# Side-chain substitutions in a minibinder against a DUF4262 protein

The target is a DUF4262 domain-containing protein from Mycobacteriales, and the sequence used here may represent a single domain of it. The binder is a 94-residue minibinder.

Target sequence: MNTADPYRDTRRLIDTHGWAVIGVFPTCAEDGPPFSYTVGLTDRGLPELAIYGLPPQTAGGVLNVAARHAVDNGELPCGQPITGLLAGGLPVVAVAMEDTDDLTTVRGLYGVVLAAQQIVWPDSQGRMPWEDWNLGTAQPLLGGQPT

Starting binder sequence: LHKGILQIEQPKKGPPVITDKEIEEIIKEVKEELKDKKIDIELETEDNVRRVYFTGEDEETGNQVLIKLFEKLIKTIQKNTGGNPNFPIKYYFE

A model of the two together, with the target as the first chain:
Amino acid sequence: MNTADPYRDTRRLIDTHGWAVIGVFPTCAEDGPPFSYTVGLTDRGLPELAIYGLPPQTAGGVLNVAARHAVDNGELPCGQPITGLLAGGLPVVAVAMEDTDDLTTVRGLYGVVLAAQQIVWPDSQGRMPWEDWNLGTAQPLLGGQPT
Amino acid sequence: LHKGILQIEQPKKGPPVITDKEIEEIIKEVKEELKDKKIDIELETEDNVRRVYFTGEDEETGNQVLIKLFEKLIKTIQKNTGGNPNFPIKYYFE
Repeated sequence: MNTADPYRDTRRLIDTHGWAVIGVFPTCAEDGPPFSYTVGLTDRGLPELAIYGLPPQTAGGVLNVAARHAVDNGELPCGQPITGLLAGGLPVVAVAMEDTDDLTTVRGLYGVVLAAQQIVWPDSQGRMPWEDWNLGTAQPLLGGQPT
Repeated sequence: LHKGILQIEQPKKGPPVITDKEIEEIIKEVKEELKDKKIDIELETEDNVRRVYFTGEDEETGNQVLIKLFEKLIKTIQKNTGGNPNFPIKYYFE
């Protein structure tokens, strides 16, 4: 009797590495950009981290570095440029997520998304989606923008 | 070694968005295209869940397997569903 356990690999990765990183890649472009997020930082009293609009290998790298930083130093500062996560000295900005509907594995495993931060990345010129350019279409902003 | 898991949740009602035969053919194609590399690719079936486990001998090889599997799986699902409704592929980072 095979009953699927949708959290089997998530739990294994949390047990093995301290957190899991899951990429979600829609097969229909109309359903939005790909996104990736952590599962397991909740166990440590930290927000889960999410990133939108990046290919899987890039997203995984950024999330793993960001998660290790959060474990070592505490929750990422919201609204402040954070360097060291992207190449070339390009900063990211963490924003508290208000819309966490996409983090279905976090909700499934813990019953709730207690806290999450979106890591927002800039274009190749260092411009963030909120800087008067229509650059945010590749990244939805799922929380308040820092102004 | 570089490892990963691609997961597809089939609809619980109606026809699958991708058949096991199609997944196995994709696996064979990727293995042939990377036959000069040490790789492993296996399909696990559990209820409506399909898991494609892969291992590459190094990070570059693992990324090649990932990219090839991802492209072929998406293309096939899009063809079978007409691109609607959405049936996302999940990737578990090892």

The site centres on a target strand running from V21 to F25, followed by a loop bearing P26, T27 and C28. It also takes in the N-terminal loop around A4, a helix presenting the charged residues R8, D9 and R12, and a helical patch formed by P56, Q57 and G60.

All structures and outcomes are computed predictions, unconfirmed by experiment. Each variant is built on the best design so far, called the reference, and compared with it.

## 1. V49A

The V49A variant underperforms the starting design in silico by a wide margin. In the reference, V49 on the binder's third strand rests against target A4, whereas the variant cannot be placed reliably on the target. Alanine may be too short to maintain this small nonpolar contact, or may support the strand less well than valine.

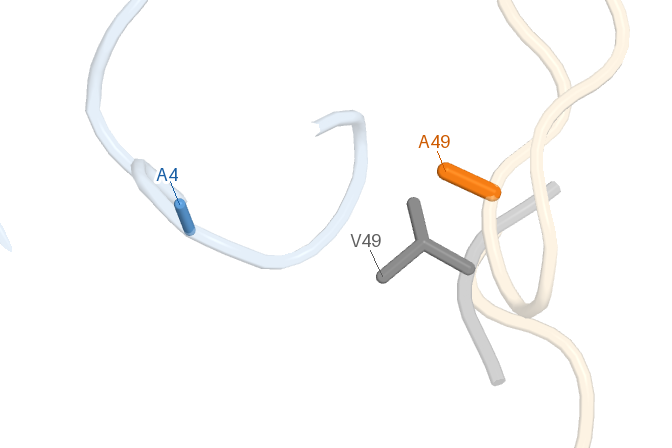
Binder substitution V49A beside target A4, with the old side chain in gray, the new one in orange and the target in blue. In every panel, a dashed line is a polar contact in that particular model; the text goes by what most predictions agree on, which may be fewer bonds.

## 2. G83L + F93I

Together, G83L + F93I underperform severely in silico. Binder loop residue G83 only grazes target C28, but F93 forms a backbone hydrogen bond with target V21 and sets its ring against V21, I22, P56 and G60. No dependable complex is predicted for the variant. Isoleucine may fill that surface poorly, or leucine may strain the loop, and the two effects cannot be separated.

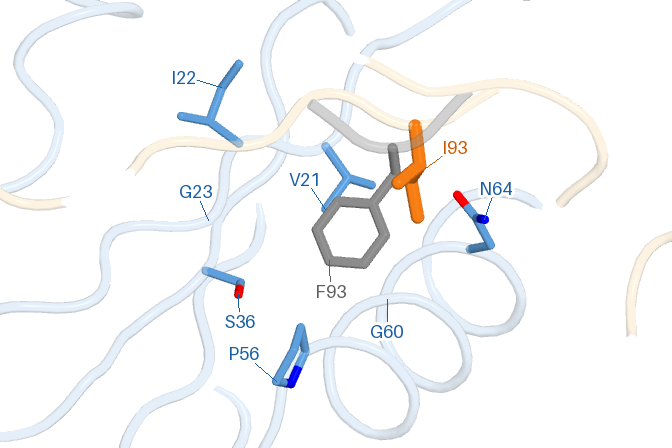
Binder F93I among target residues including V21, I22, P56 and G60.

## 3. Q7E

With Q7E, the design greatly underperforms in silico. Q7, on the binder's first strand, lies just within reach of target D9, and the variant's position on the target becomes uncertain. Because glutamate nearly matches glutamine in shape, repulsion between the new carboxylate and D9 is a plausible cause.

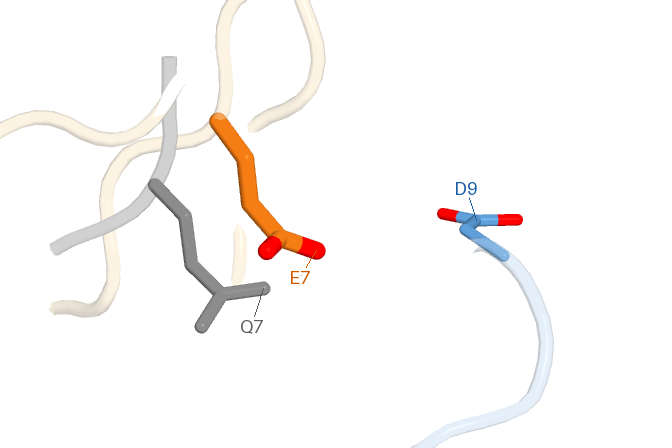
Binder Q7E next to target D9.

## 4. R51H

R51H heavily underperforms the reference in silico. From the binder's third strand, R51 forms a salt bridge with target D9, hydrogen bonds to the D5 backbone and lies along R8 despite their shared charge. The histidine variant has no well-defined placement. Being shorter and mostly neutral, histidine probably cannot reproduce these interactions.

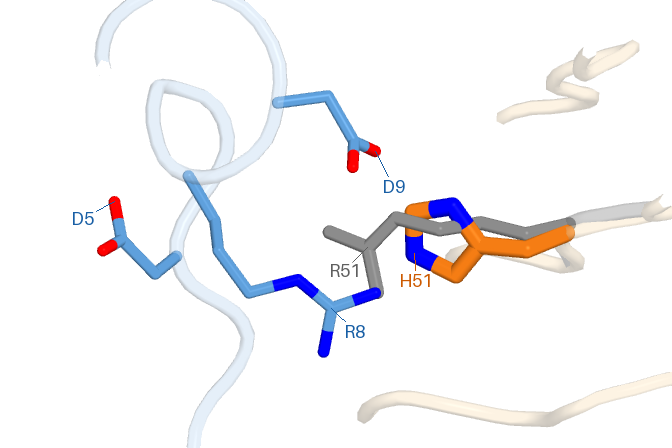
Binder R51H near target D5, R8 and D9, with the variant laid onto the earlier design's pose.

## 5. D47S + F93W

The pair D47S + F93W performs on a par with the reference in silico. Binder loop residue S47 settles against target A4, which aspartate only brushed. W93 loses the backbone bond and close fit of phenylalanine, merely skimming target L13, V21 and P56. Elsewhere, binder L66 and I67 gain contact with target F25 and P56, while packing at T27 recedes. Gains may offset losses, and neither substitution is retained.

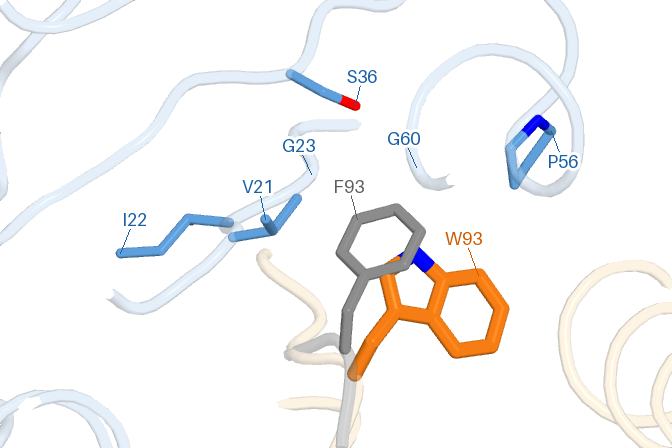
Binder F93W with target residues including V21, I22, P56 and G60.

## 6. L66M

L66M leaves performance in silico essentially unchanged. On the binder's second helix, leucine scarcely reaches target P56, whereas the longer methionine lies against both P56 and Q57. Binder Y91 loses its own contact with P56, however, so packing seems to be redistributed with no net benefit. Leucine stays.

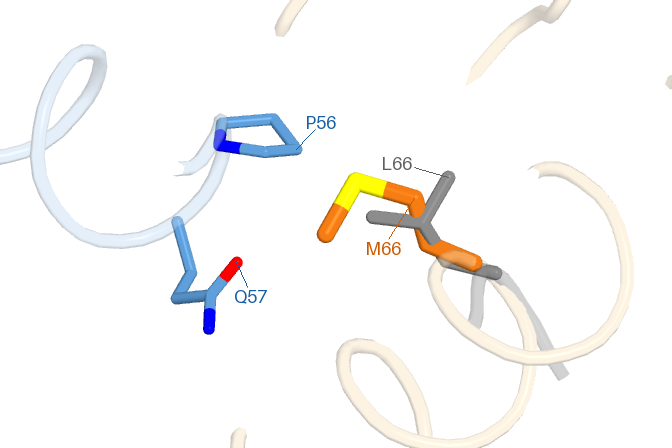
Binder L66M beside target P56 and Q57.

## 7. N86Y

The N86Y variant roughly matches the reference in silico. In its binder loop, N86 contacts target P26 and D31 and hydrogen bonds to D31 and the T27 backbone. Tyrosine keeps the packing without those bonds, suggesting that they contribute little or that the larger ring compensates. The starting design remains the reference.

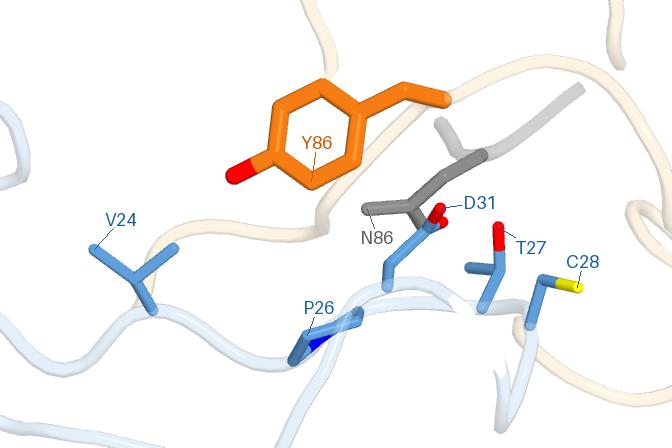
Binder N86Y near target P26, T27, C28 and D31.

## 8. Y92I

Y92I outperforms the reference in silico and is carried forward. On the binder's fourth strand, tyrosine touches target D9, L13 and I22, while isoleucine retains only I22. Nearby, binder Y91 gains packing against target G23, and new hydrogen bonds link binder K90 to target T104 and binder Q7 to the target P6 backbone. A compact, β-branched residue suits a strand and may let the two chains sit together more closely.

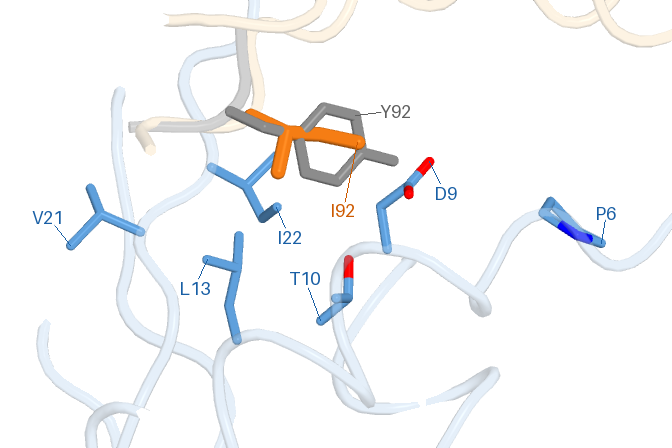
Binder Y92I among target residues including D9, L13 and I22.

## 9. R51G + K90S

Combining R51G + K90S gives a variant that underperforms drastically in silico. Glycine removes the binder side chain that engages target D5, R8 and D9. Serine shortens K90, which extends from the binder's fourth strand across target I22 and hydrogen bonds to T104 and T105. No reliable arrangement of the chains emerges. The R51H result suggests that losing arginine could suffice, leaving the cost of K90S unknown.

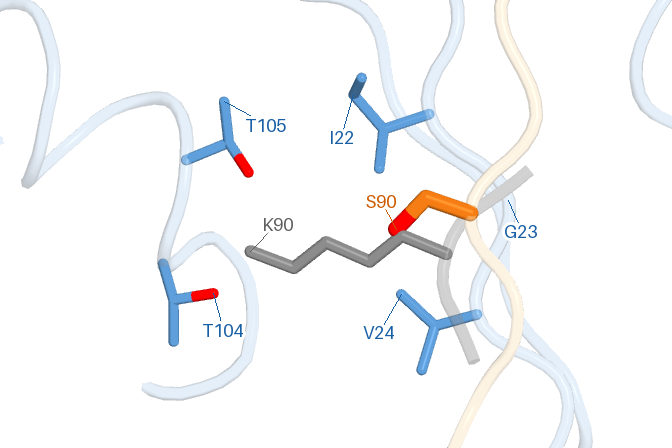
Binder K90S near target I22, T104 and T105.

## 10. E9Q + E59I

E9Q + E59I underperforms in silico. On the binder's first strand, E9 rests against target P6, which glutamine only grazes. On its second helix, E59 lightly touches target Q57, while isoleucine finds no lasting partner. Binder I77 and F87 also lose contacts with target T27. A nonpolar residue may be ill suited beside Q57, but this variant alone cannot assign the loss.

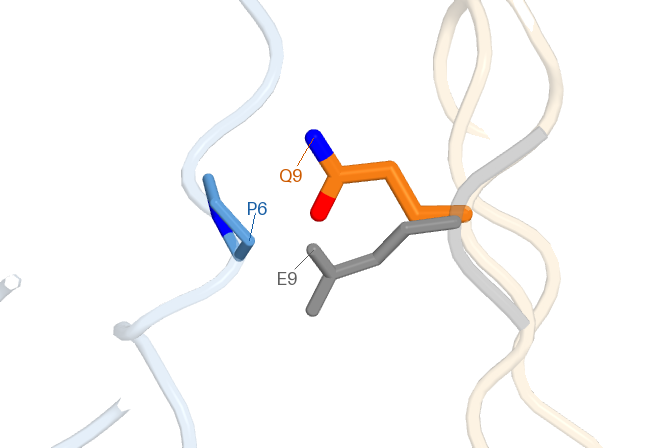
Binder E9Q beside target P6.

## 11. L1M + P88I

With L1M + P88I, the design underperforms in silico by a large margin. Binder position 1 makes no steady contact with the target in either form. In the loop before the fourth strand, I88 extends proline's contact with target V24 to F25 and P26, while binder K90 loses its bond to target T104. These contacts do not readily explain so large a decline, although a bulky branched residue might disturb the entry into the strand.

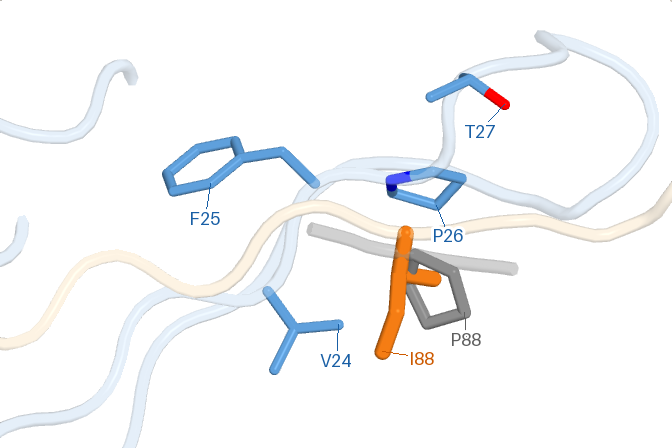
Binder P88I against target V24, F25, P26 and T27.

## 12. N84K + F87Y

The N84K + F87Y variant outperforms in silico and becomes the reference, with Y92I retained. Both positions lie in the binder loop before the fourth strand. K84 just reaches target C28, where asparagine had no steady contact, and Y87 preserves phenylalanine's backbone hydrogen bond to target T27. Binder P85 now meets target C28, and the N86 backbone bonds to target D31. The loop may be better seated as a whole, but neither substitution can be credited individually.

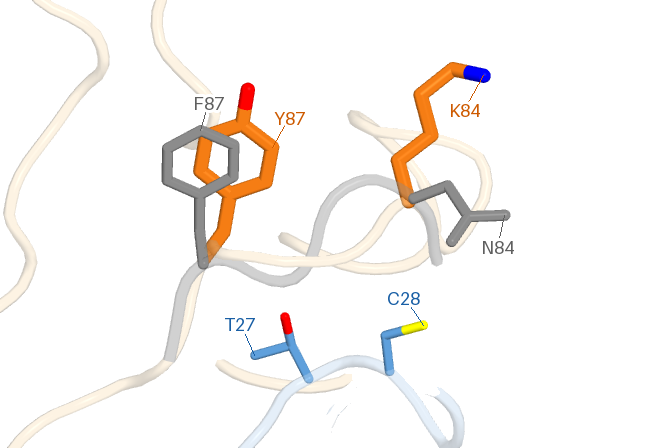
Binder N84K + F87Y near target T27 and C28.

## 13. E9Q

On its own, E9Q is level with the reference in silico and is not kept. In this background, both glutamate and glutamine on the binder's first strand make only glancing contact with target P6, so the charge appears unimportant. This points to E59I as the likelier liability in variant 10, although the reference has since changed.

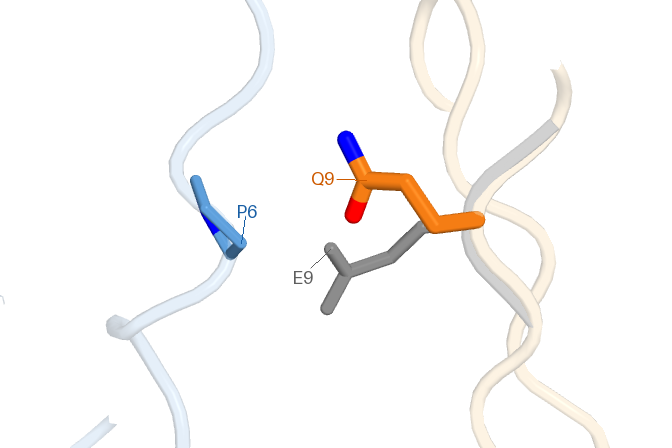
Binder E9Q adjacent to target P6.

## 14. R51V

R51V underperforms the reference in silico. Valine remains at the fringe of target D9, giving up the salt bridge, the bond to the D5 backbone and the contact with R8. Binder Y53 picks up a hydrogen bond and packing with D9, while the recently gained loop contacts to target C28 and D31 disappear. Valine suits a strand but, like histidine and glycine, lacks arginine's reach and stable positive charge, which probably accounts for the decline.

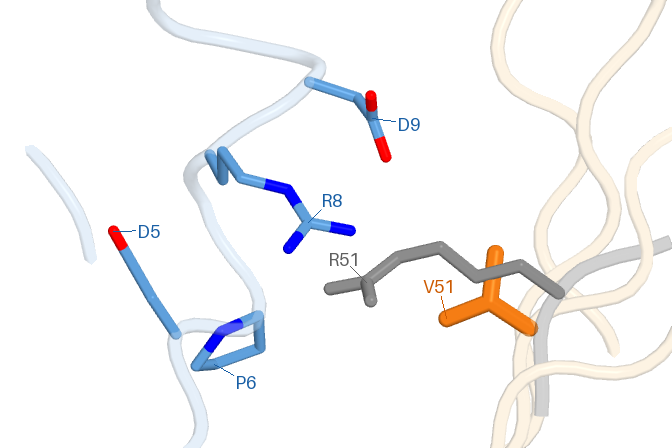
Binder R51V with target D5, P6, R8 and D9.

## 15. R50Y + P88S

Little changes in silico with R50Y + P88S, and the reference stands. Position 50 on the binder's third strand has no persistent target partner before or after. S88 trades proline's packing against target V24 for light contact from V24 to T27. The backbones of binder Y87 and target T27 pair, while contacts with target A4 and C28 are lost. Proline thus seems dispensable, and a small replacement may fit better than isoleucine, though neither is tested alone.

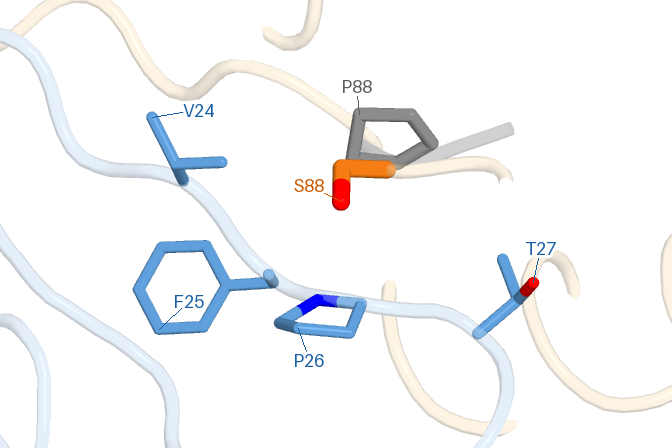
Binder P88S alongside target V24, F25, P26 and T27.

## 16. Y87T + I89W

Y87T + I89W strongly underperforms in silico. In the reference, I89 on the binder's fourth strand pairs its backbone with target F25 and leans against T27. Tryptophan only skims G23, V24 and F25, and binder T87 loses the backbone bond to T27. Binder P88 and F93 also lose packing against target V24 and I22, respectively. The large indole may pry the strands apart, though Y87T could contribute.

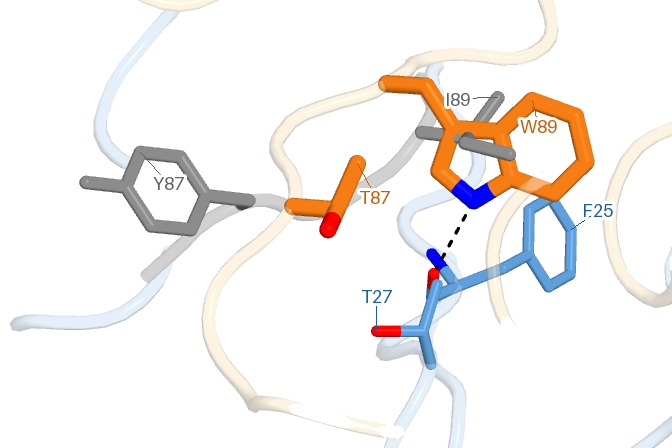
Binder Y87T + I89W beside target F25 and T27.

## 17. I5R

The I5R variant underperforms in silico. Arginine on the binder's first strand keeps isoleucine's contact with target D9 but forms no salt bridge to it, and brings its charge close to target R12. Binder P85 also loses contact with target C28. Repulsion from R12 is a likely explanation, since this target helix presents both charges side by side.

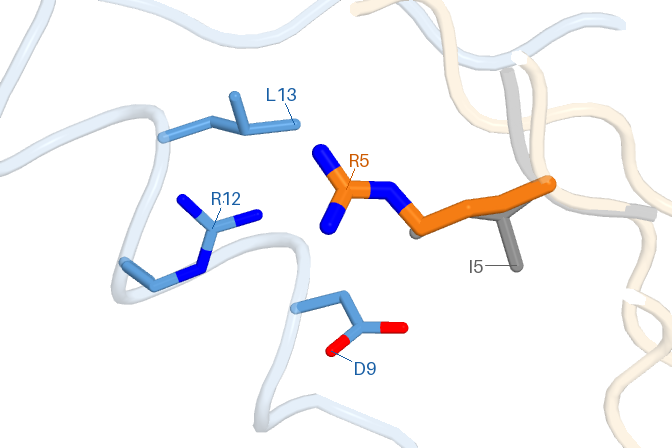
Binder I5R near target D9, R12 and L13.

## 18. F70L

F70L outperforms the reference in silico and is retained. Leucine on the binder's second helix contacts target F25, as phenylalanine does. Binder E59 gains a hydrogen bond to target Q57, and binder Y91 recovers its packing against target G23. The smaller side chain may preserve the hydrophobic contact while allowing helix and strand to settle closer to the target.

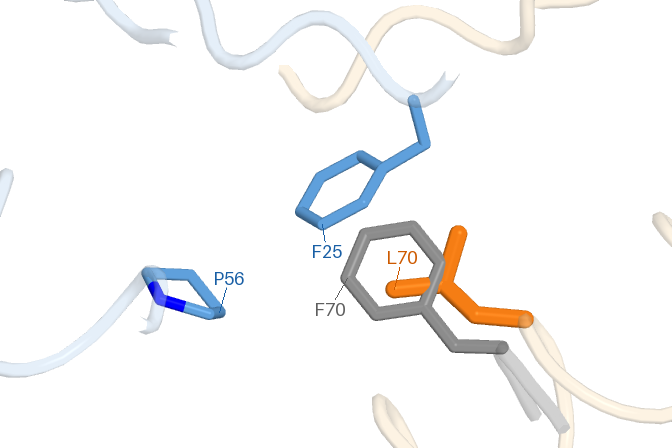
Binder F70L with target F25 and P56.

## The resulting design and the preferences of the site

The best design in the series carries F70L + N84K + F87Y + Y92I and far outperforms the starting design in silico.

Final binder sequence: LHKGILQIEQPKKGPPVITDKEIEEIIKEVKEELKDKKIDIELETEDNVRRVYFTGEDEETGNQVLIKLLEKLIKTIQKNTGGKPNYPIKYIFE

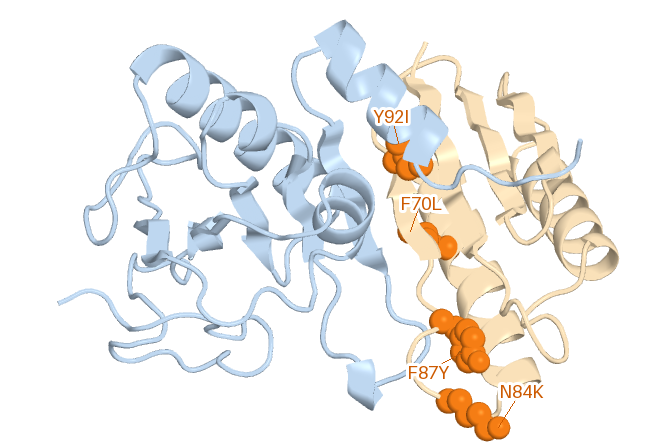
The whole final complex, with the target in pale blue, the binder in pale orange and side chains that differ from the start as orange spheres.

The predictions favor an interface built on strand pairing, in which the backbones of binder I89, Y91 and F93 bond to target F25, G23 and V21. Hydrophobic side chains of moderate size suit its surroundings: isoleucine at binder position 92 and leucine at 70 each do better than the aromatic residue they replace. Phenylalanine at 93 spans the target strand and the P56 patch, and tryptophan is tolerated there alongside D47S. In the binder loop facing target T27 and C28, K84 and Y87 are favored as a pair.

At the target's N-terminal loop and charged helix, predicted binding is best served by arginine at binder position 51, reaching target D9 and the D5 backbone, with valine at 49 against target A4 and uncharged residues at 5 and 7. Binder E44 and E94 form modelled salt bridges with target R8 and R12, although no variant tests them.

The predictions disfavor shortening binder R51 or V49, placing an acid at position 7 beside target D9, and placing arginine at position 5 beside target R12. Paired substitutions also argue, less directly, against added bulk at binder positions 88 and 89, a nonpolar residue at 59, and G83L + F93I. Extra contacts alone do not ensure a better result, and the favored side chains are those that fit around the paired strands and respect the neighboring target charges.